Researcher: The target is an exonuclease from Paraglaciecola, possibly just one domain of it. The binder is a 78-residue minibinder. The two sequences are:
Target: MKCANVSAQWKVDFSSAEELNYWYRVNDSVMGGLSQSNLRVVDNVAYFEGELSLKNNGGFASVRRVGPVSLISGNTPISIDVNGDGRSYQLRLRTDKGFDGVAYVATFSTPLDTWQTLSFKEDDFIAQFRGRLVSRAPALSFAEVTQIGFMLADKQPGPFKLSIKNIGQ
Binder, starting design: SEKEKLAFAKDFAEVSKKFGASEEEAYEFGKKIFENIEKDNPGVTRKQGLNILYGVGDAQPELFPDKEIAELKKKANQ

The predicted pose of the binder on its target:
Amino acid sequence: MKCANVSAQWKVDFSSAEELNYWYRVNDSVMGGLSQSNLRVVDNVAYFEGELSLKNNGGFASVRRVGPVSLISGNTPISIDVNGDGRSYQLRLRTDKGFDGVAYVATFSTPLDTWQTLSFKEDDFIAQFRGRLVSRAPALSFAEVTQIGFMLADKQPGPFKLSIKNIGQ
Amino acid sequence: SEKEKLAFAKDFAEVSKKFGASEEEAYEFGKKIFENIEKDNPGVTRKQGLNILYGVGDAQPELFPDKEIAELKKKANQ
């Protein structure tokens, strides 16, 4: 506590008209899969929703935010307020400005139709390079995060919906 | 846009050729890839499209060898 920086606590601002311009859909449909996803905002709640399909060698749907990030490192966790559909989702972070390609991944379960606040410390993320665990990856520093994303890849076809009120510190 | 699609397809074909693909077939495939990306992300640029394709390769690593995906990422930053 005494060593923590107590300055401004950055959050994704879903009330901003510009926020959705930072988000991209990244789905298996790019290479011929049939999964669909969208991210829409209603009353400051973001809805990551769509349909997962395993057909045509598919099996994932995702949204990725590429925009300003001002997280701080240390003992301050990332918090998310989410309401899910019983499925498990991934929170994915990237810190690279270049070509290292490492993603830092935290998987979380969602009870059906229940708002919950989840907290993630830097050590709760597992470094992966293209799905492979990477023991040699740099330790995650939230201060270096440049991208934030959500992915569904739970191998269960069908509709999905993850509501998100809050992302940040 | 048509300009961004053709630029994306050119970059995709150049990389794919290095890894054994027919440049002509890769160019046509690249156009289809960009159309799929643009369907989900209206107004996407060549650079954004390559970054999105990189993200697909990250989620489905069997689609591209590590060296090929690295070349695609390099093109995205040019």
How does the starting design sit?

Modeller: Three of its helices and the loops beside them line the interface. F29 and I33 on helix 2, with L63 and F64 in a later loop, pack around the target's M31. I37 and V56 cover the target's V30. The rest is more polar: D40 pairs with target R25, Q48 hydrogen-bonds to target Y24, and D58 on helix 3 forms salt bridges with target R92 and R94. Q60 reaches the backbone of target N57, and D66 on helix 4 pairs with target R130 and R132. A structure prediction model supplies every pose and every outcome we discuss; no assay has measured any of them.

Researcher: Start with N77L. N77 is near the end of helix 4 and has no steady target contact. Is this mutation something I'd regret ordering, binding-wise?

Modeller: Not really; predicted binding is unchanged, so the parent sequence stays as it is. L77 finds no steady contact either, which probably explains the indifference.

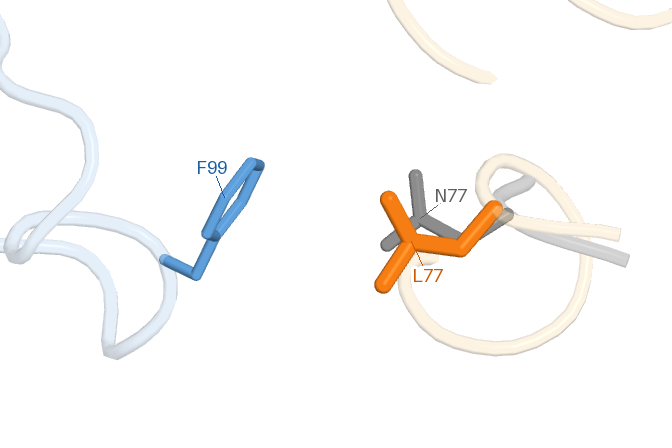
Close-up of N77L, with the old side chain in gray, the new one in orange and target residue F99 in blue. Throughout, dashed lines are the polar contacts of just the one model drawn; the description keeps to bonds found in a majority of the models.

Researcher: Next, P61Q, P65Y and N77Q together. In the loop before helix 4, P61 packs on target R130 and its backbone hydrogen-bonds there, while P65 only grazes that arginine. N77 is still free of the target. Does this variant weaken or strengthen the grip?

Modeller: It weakens it, by prediction, and the parent sequence is kept. Q61 has only slight contact with R130, although the backbone of Y65 gains a hydrogen bond to it. Elsewhere, D66 loses its salt bridge with target R132 and I69 no longer packs on R130. The lost charge pair may contribute, but the three mutations can't be separated.

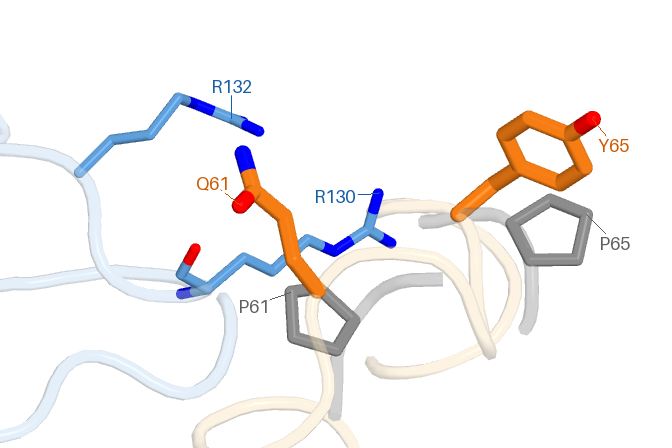
Close-up of P61Q and P65Y, with target residues R130 and R132.

Researcher: How would you characterise the impact of G55A on the bound state? G55 is in helix 3, brushing target V26 and R64.

Modeller: The bound state is predicted to be strongly stabilised, and G55A joins the parent sequence. A55 makes the same light contacts as the glycine did, so they don't explain the gain. One possibility is that alanine steadies the helix, since glycine is the more flexible residue.

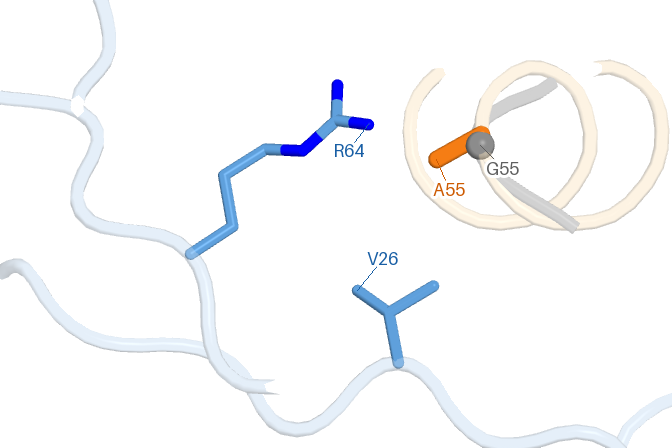
Close-up of G55A, with target residues V26 and R64.

Researcher: On that new parent sequence, take D40N, A55D and G57E. D40, at the end of helix 2, packs on target R25 and hydrogen-bonds to it through its backbone. A55 lightly touches V26 and R64, and the backbone of G57 hydrogen-bonds to R130. Is the variant worth synthesizing if my goal is tighter binding?

Modeller: No, it is predicted to bind much worse, and the parent sequence stands. Yet N40 keeps both R25 contacts and adds a hydrogen bond to target S29, D55 forms salt bridges with target R64 and R94, and E57 forms one with R130. The contacts therefore don't explain the loss, and no single mutation can be blamed.

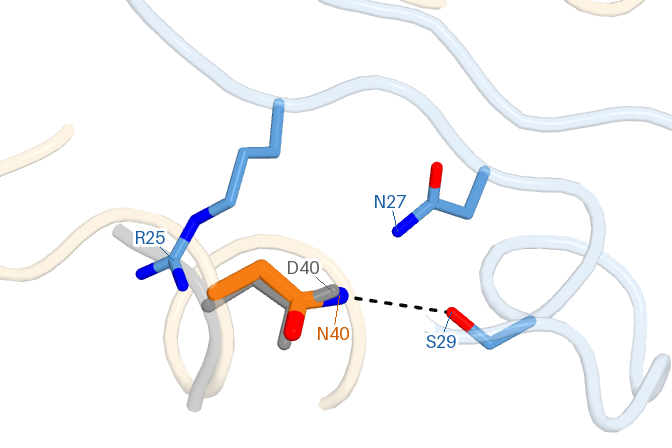
Close-up of D40N, with target residues R25, N27 and S29.

Researcher: What consequence do F29G, N41F and P61K have for binding? F29 packs on target M31. N41, just after helix 2, packs on Y24 and hydrogen-bonds to the backbone of R25. P61 has its packing and backbone hydrogen bond at R130.

Modeller: Binding is predicted to become much weaker, so the parent sequence is unchanged. The model can't place this variant reliably on the target, which leaves no new contacts to interpret. Glycine does remove the whole ring at 29, but the other two mutations could matter as much.

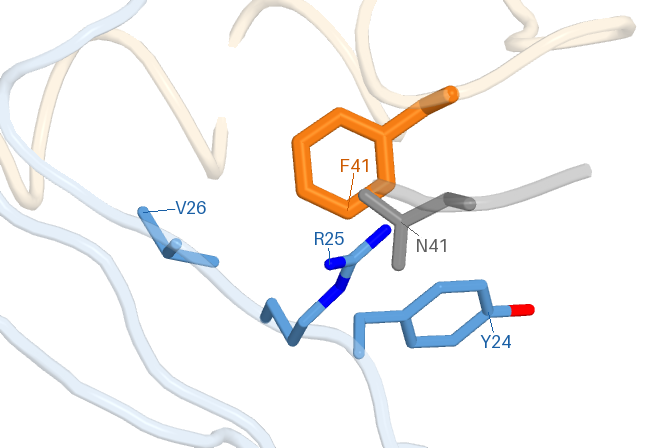
Close-up of N41F, with target residues Y24, R25 and V26.

Researcher: What's the likely effect of D58S alone? D58, on helix 3, forms salt bridges with target R92 and R94, packs on R130 and hydrogen-bonds to its backbone.

Modeller: Likely a large loss in predicted binding; D58 remains in the parent sequence. S58 keeps only a backbone-to-backbone hydrogen bond with R130. The likely reason is charge: serine is neutral and can't pair with the two arginines.

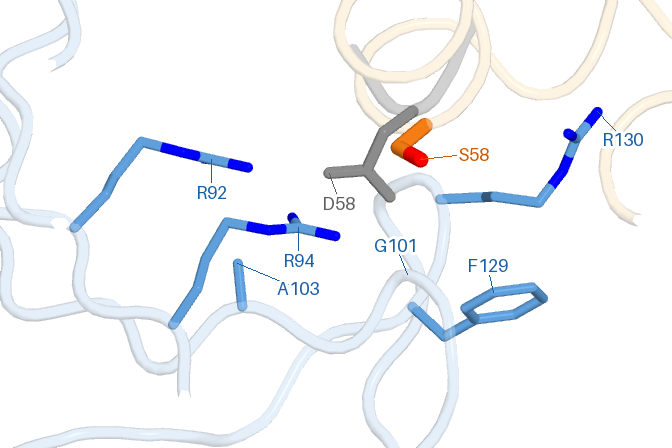
Close-up of D58S, with target residues R92, R94, G101, A103, F129 and R130.

Researcher: Now Y54F, G57A and E68M. On helix 3, Y54 packs on target G101 and hydrogen-bonds to its backbone, and the backbone of G57 bonds to R130. E68, on helix 4, has no steady contact. Would I regret ordering this one?

Modeller: No, it is predicted to improve binding, and all three mutations enter the parent sequence. F54 now packs on target F99 and D100, A57 keeps the backbone hydrogen bond, and M68 still touches nothing steadily. A ring packing against F99 may help, but the gain belongs to the set, not to any one mutation.

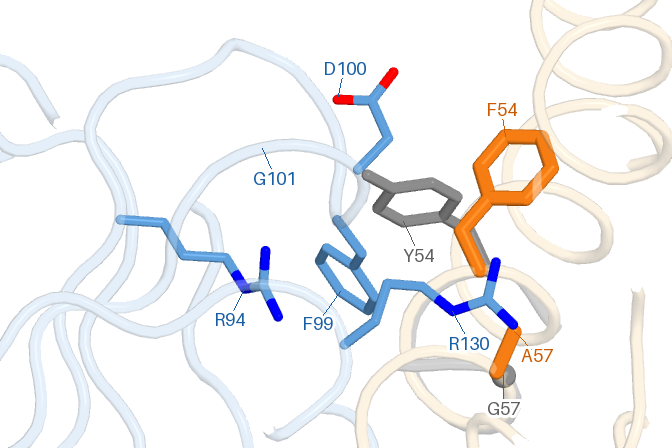
Close-up of Y54F and G57A, with target residues R94, F99, D100, G101 and R130.

Researcher: From there, F29K, G49A and A55G. F29 packs on M31, G49 on helix 3 has no steady contact, and A55 now packs on target F99. Could you advise me whether this weakens or strengthens the grip?

Modeller: Neither; the predicted grip is essentially unchanged, and the parent sequence stays. K29 has only slight contact with M31, A49 has none that lasts, and G55 returns to brushing V26 and R64. Going back to glycine at 55 might be offset by the new alanine at 49, but this variant can't show that.

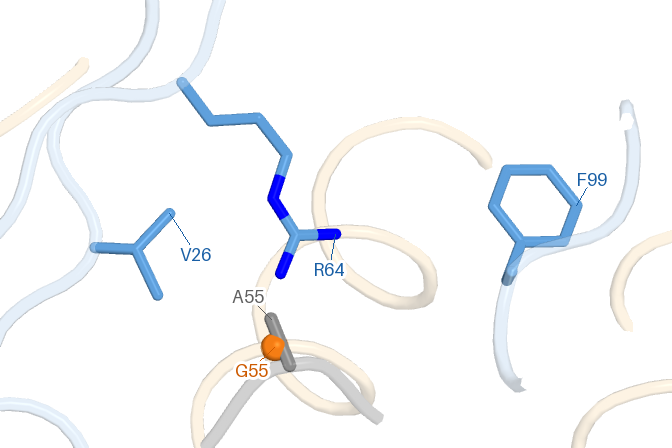
Close-up of A55G, with target residues V26, R64 and F99.

Researcher: How would you characterise the impact of A59S, Q60F and P61I? A59, on helix 3, packs on target F60. Q60, in the loop that follows, also packs there and hydrogen-bonds to the backbone of N57. P61 holds R130.

Modeller: The bound state is predicted to be strongly destabilised, and the parent sequence is retained. S59 gains a hydrogen bond to target R64 and F60 of the binder still packs on the target's own F60, but the bond to N57 is gone and I61 has no steady contact. D40 also loses its salt bridge with R25, and D58 its one with R92. Phenylalanine has no amide to replace glutamine's, which may be part of the cost.

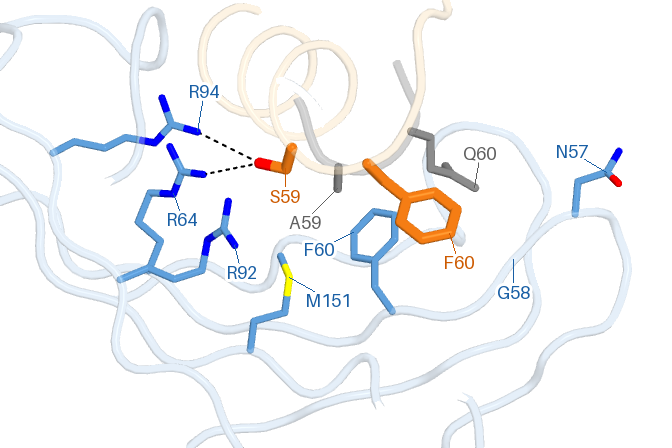
Close-up of Q60F and A59S, with target residues N57, G58, F60, R64, R92, R94 and M151.

Researcher: Is F29Y alone worth synthesizing for tighter binding? F29 is the helix 2 ring on target M31.

Modeller: Probably not; predicted binding looks unchanged, and F29 stays in the parent sequence. Y29 also packs on M31. Both side chains are aromatic and similar in size, which probably explains the tie.

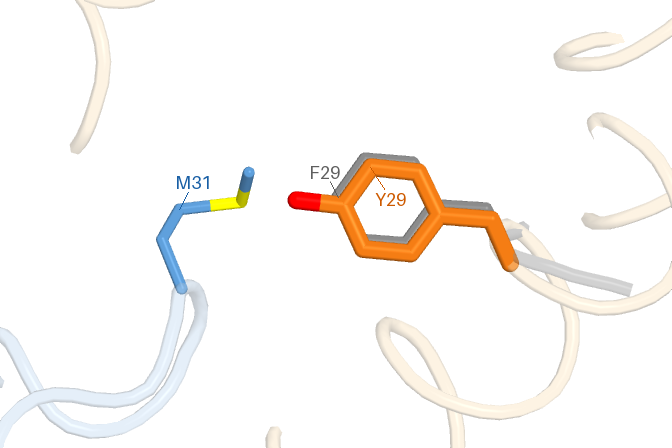
Close-up of F29Y, with target residue M31.

Researcher: What consequence do D40Y, F54L and D58Q have together? D40 has a salt bridge and a backbone hydrogen bond to R25, F54 packs on F99 and D100, and D58 pairs with R92 and R94.

Modeller: Binding is predicted to become much weaker; the parent sequence holds. Y40 packs on target R25 and Q36, L54 has only faint contact with F99 and D100, and Q58 hydrogen-bonds to the backbone of D100. P61 and F64 also lose their backbone hydrogen bonds to R130. Two acids facing arginines become neutral, a plausible part of the loss, though the shares are unknown.

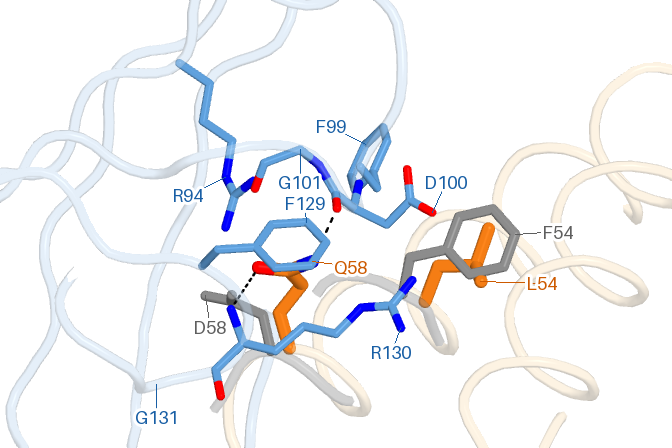
Close-up of D58Q and F54L, with target residues R94, F99, D100, G101, F129, R130 and G131.

Researcher: What's the likely effect of F54I by itself, given that F54 packs on F99 and D100?

Modeller: Likely a loss in predicted binding, so F54 stays in the parent sequence. I54 still packs on both residues, but N41 stops packing on Y24 and P61 loses its backbone hydrogen bond to R130. Isoleucine is greasy but not aromatic, so the missing ring may be what counts.

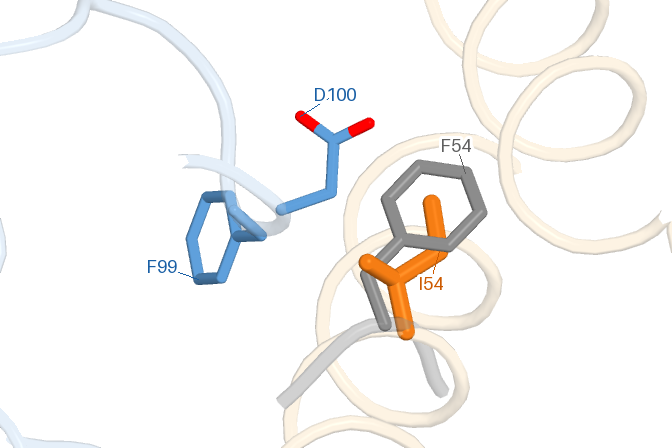
Close-up of F54I, with target residues F99 and D100.

Researcher: And F54R, at the same spot? Is it one I'd regret ordering?

Modeller: Probably; predicted binding gets worse, and the parent sequence is unchanged. R54 packs on D100 and forms a salt bridge with it, but the packing on F99 is gone, and D58 loses its hydrogen bond to the backbone of R130. The new charge pair seems not to repay the lost ring.

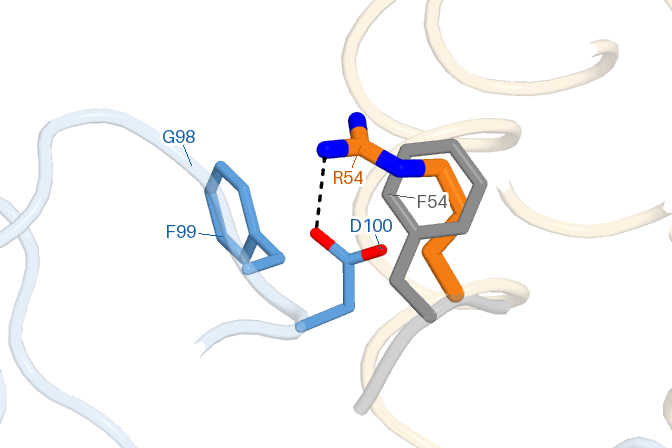
Close-up of F54R, with target residues G98, F99 and D100.

Researcher: Consider V56I, P61E and K73H. V56, on helix 3, packs on V30 and F60; P61 holds R130; K73, on helix 4, packs on D100. Weaker or stronger grip?

Modeller: Much weaker, by prediction, and the parent sequence stays. I56 keeps both contacts and adds V26, E61 packs on target G131 and R132, and H73 moves to F99. Meanwhile D58 loses its salt bridge with R92, which may hurt, though nothing here shows which mutation is responsible.

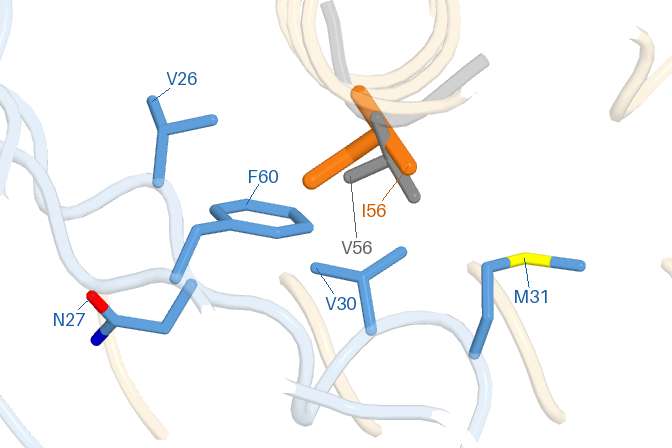
Close-up of V56I, with target residues V26, N27, V30, M31 and F60.

Researcher: How would you characterise I37L, Q60N and P61W? I37, on helix 2, packs on V30. Q60 packs on F60 and bonds to the backbone of N57, and P61 has its two contacts with R130.

Modeller: The bound state is predicted to be strongly destabilised; the parent sequence remains. L37 still packs on V30 and W61 keeps both R130 contacts, while N60 merely skims N57 and F60. D40 also loses its salt bridge with R25. The weakened contact at 60 is a candidate cause, but not a proven one.

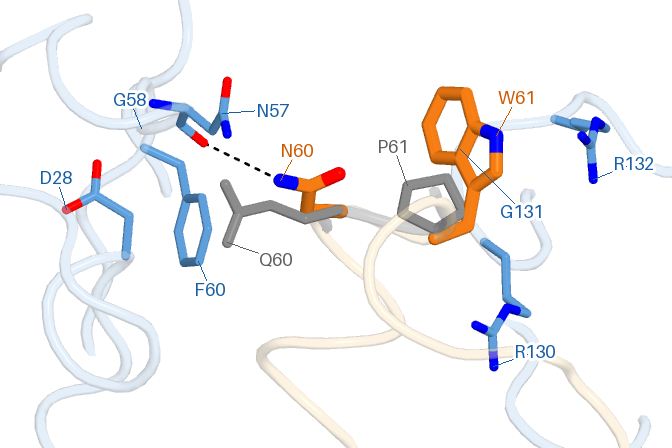
Close-up of P61W and Q60N, with target residues D28, N57, G58, F60, R130, G131 and R132.

Researcher: Then is Q60N on its own worth synthesizing, with the same Q60 contacts at stake?

Modeller: No, it is predicted to bind much worse, so Q60 stays in the parent sequence. N60 has only a glancing contact with N57 and none with F60. Asparagine carries the same amide on a shorter side chain, so reach is the likely problem.

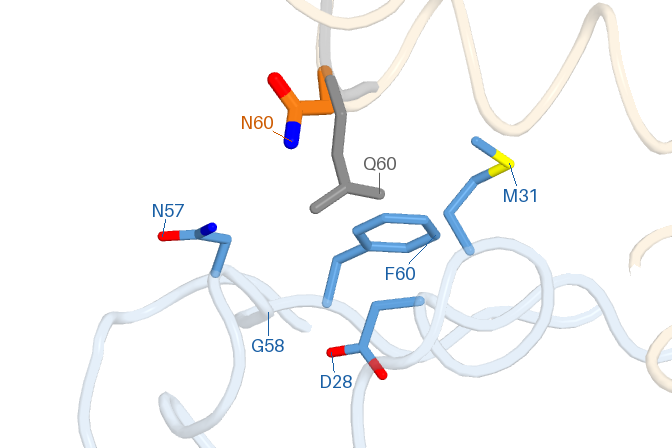
Close-up of Q60N, with target residues D28, M31, N57, G58 and F60.

Researcher: What consequence does D40Y alone have? D40 has its salt bridge, packing and backbone hydrogen bond, all with R25.

Modeller: Binding is predicted to become weaker, and D40 stays. Y40 keeps the packing and the backbone hydrogen bond but not the salt bridge. Tyrosine is neutral, so the lost charge is the likely reason.

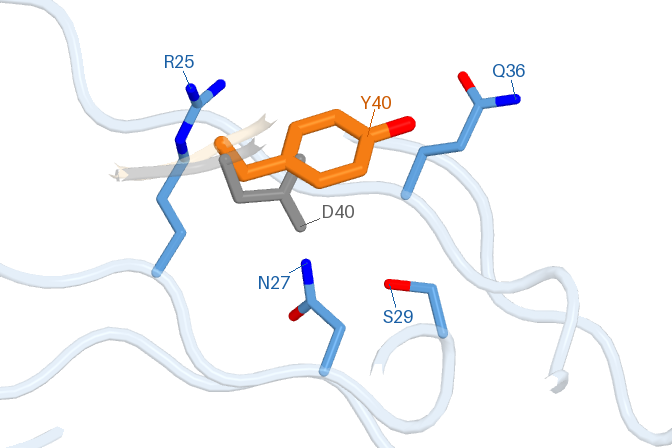
Close-up of D40Y, with target residues R25, N27, S29 and Q36.

Researcher: So which sequence is best overall?

Modeller: The parent sequence carrying G55A, Y54F, G57A and E68M, predicted to bind far better than the starting design:
Best design: SEKEKLAFAKDFAEVSKKFGASEEEAYEFGKKIFENIEKDNPGVTRKQGLNILFAVADAQPELFPDKMIAELKKKANQ

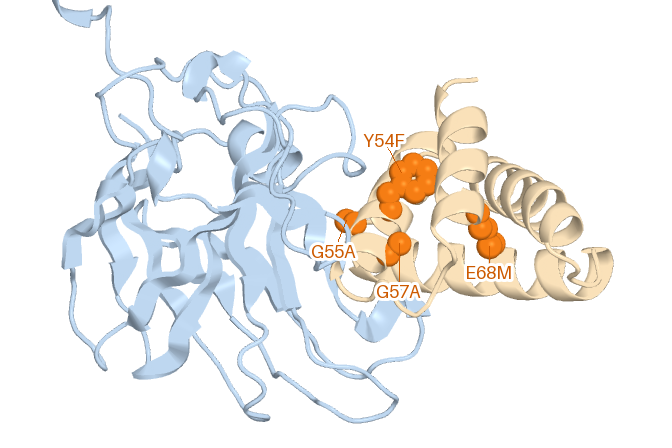
The whole final complex, with the target in pale blue, the binder in pale orange and the side chains that differ from the start as orange spheres.

Researcher: What does this target want from a binder?

Modeller: The predictions favor acids facing its arginines. Keep aspartate at 58, for R92 and R94, and at 40, for R25; D58S and D40Y each lose binding alone. Position 60 wants glutamine, long enough to reach N57 and F60, since shortening it to asparagine is costly by itself. Position 54 favors phenylalanine against F99 and D100; isoleucine and arginine are each worse there.

At 55, alanine beats glycine in the one direct comparison, for reasons the contacts don't show. Position 29 is more forgiving: tyrosine matches phenylalanine, and lysine is tolerated in a mixed variant. Proline at 61 looks worth keeping, because every variant that replaces it is worse, but it is never changed alone. The end of helix 4, around 77, has little say.

What to avoid, then, is neutralising those two aspartates, shortening Q60 or giving up the ring at 54. A new salt bridge is no guarantee either: F54R gains one and is still predicted to bind worse.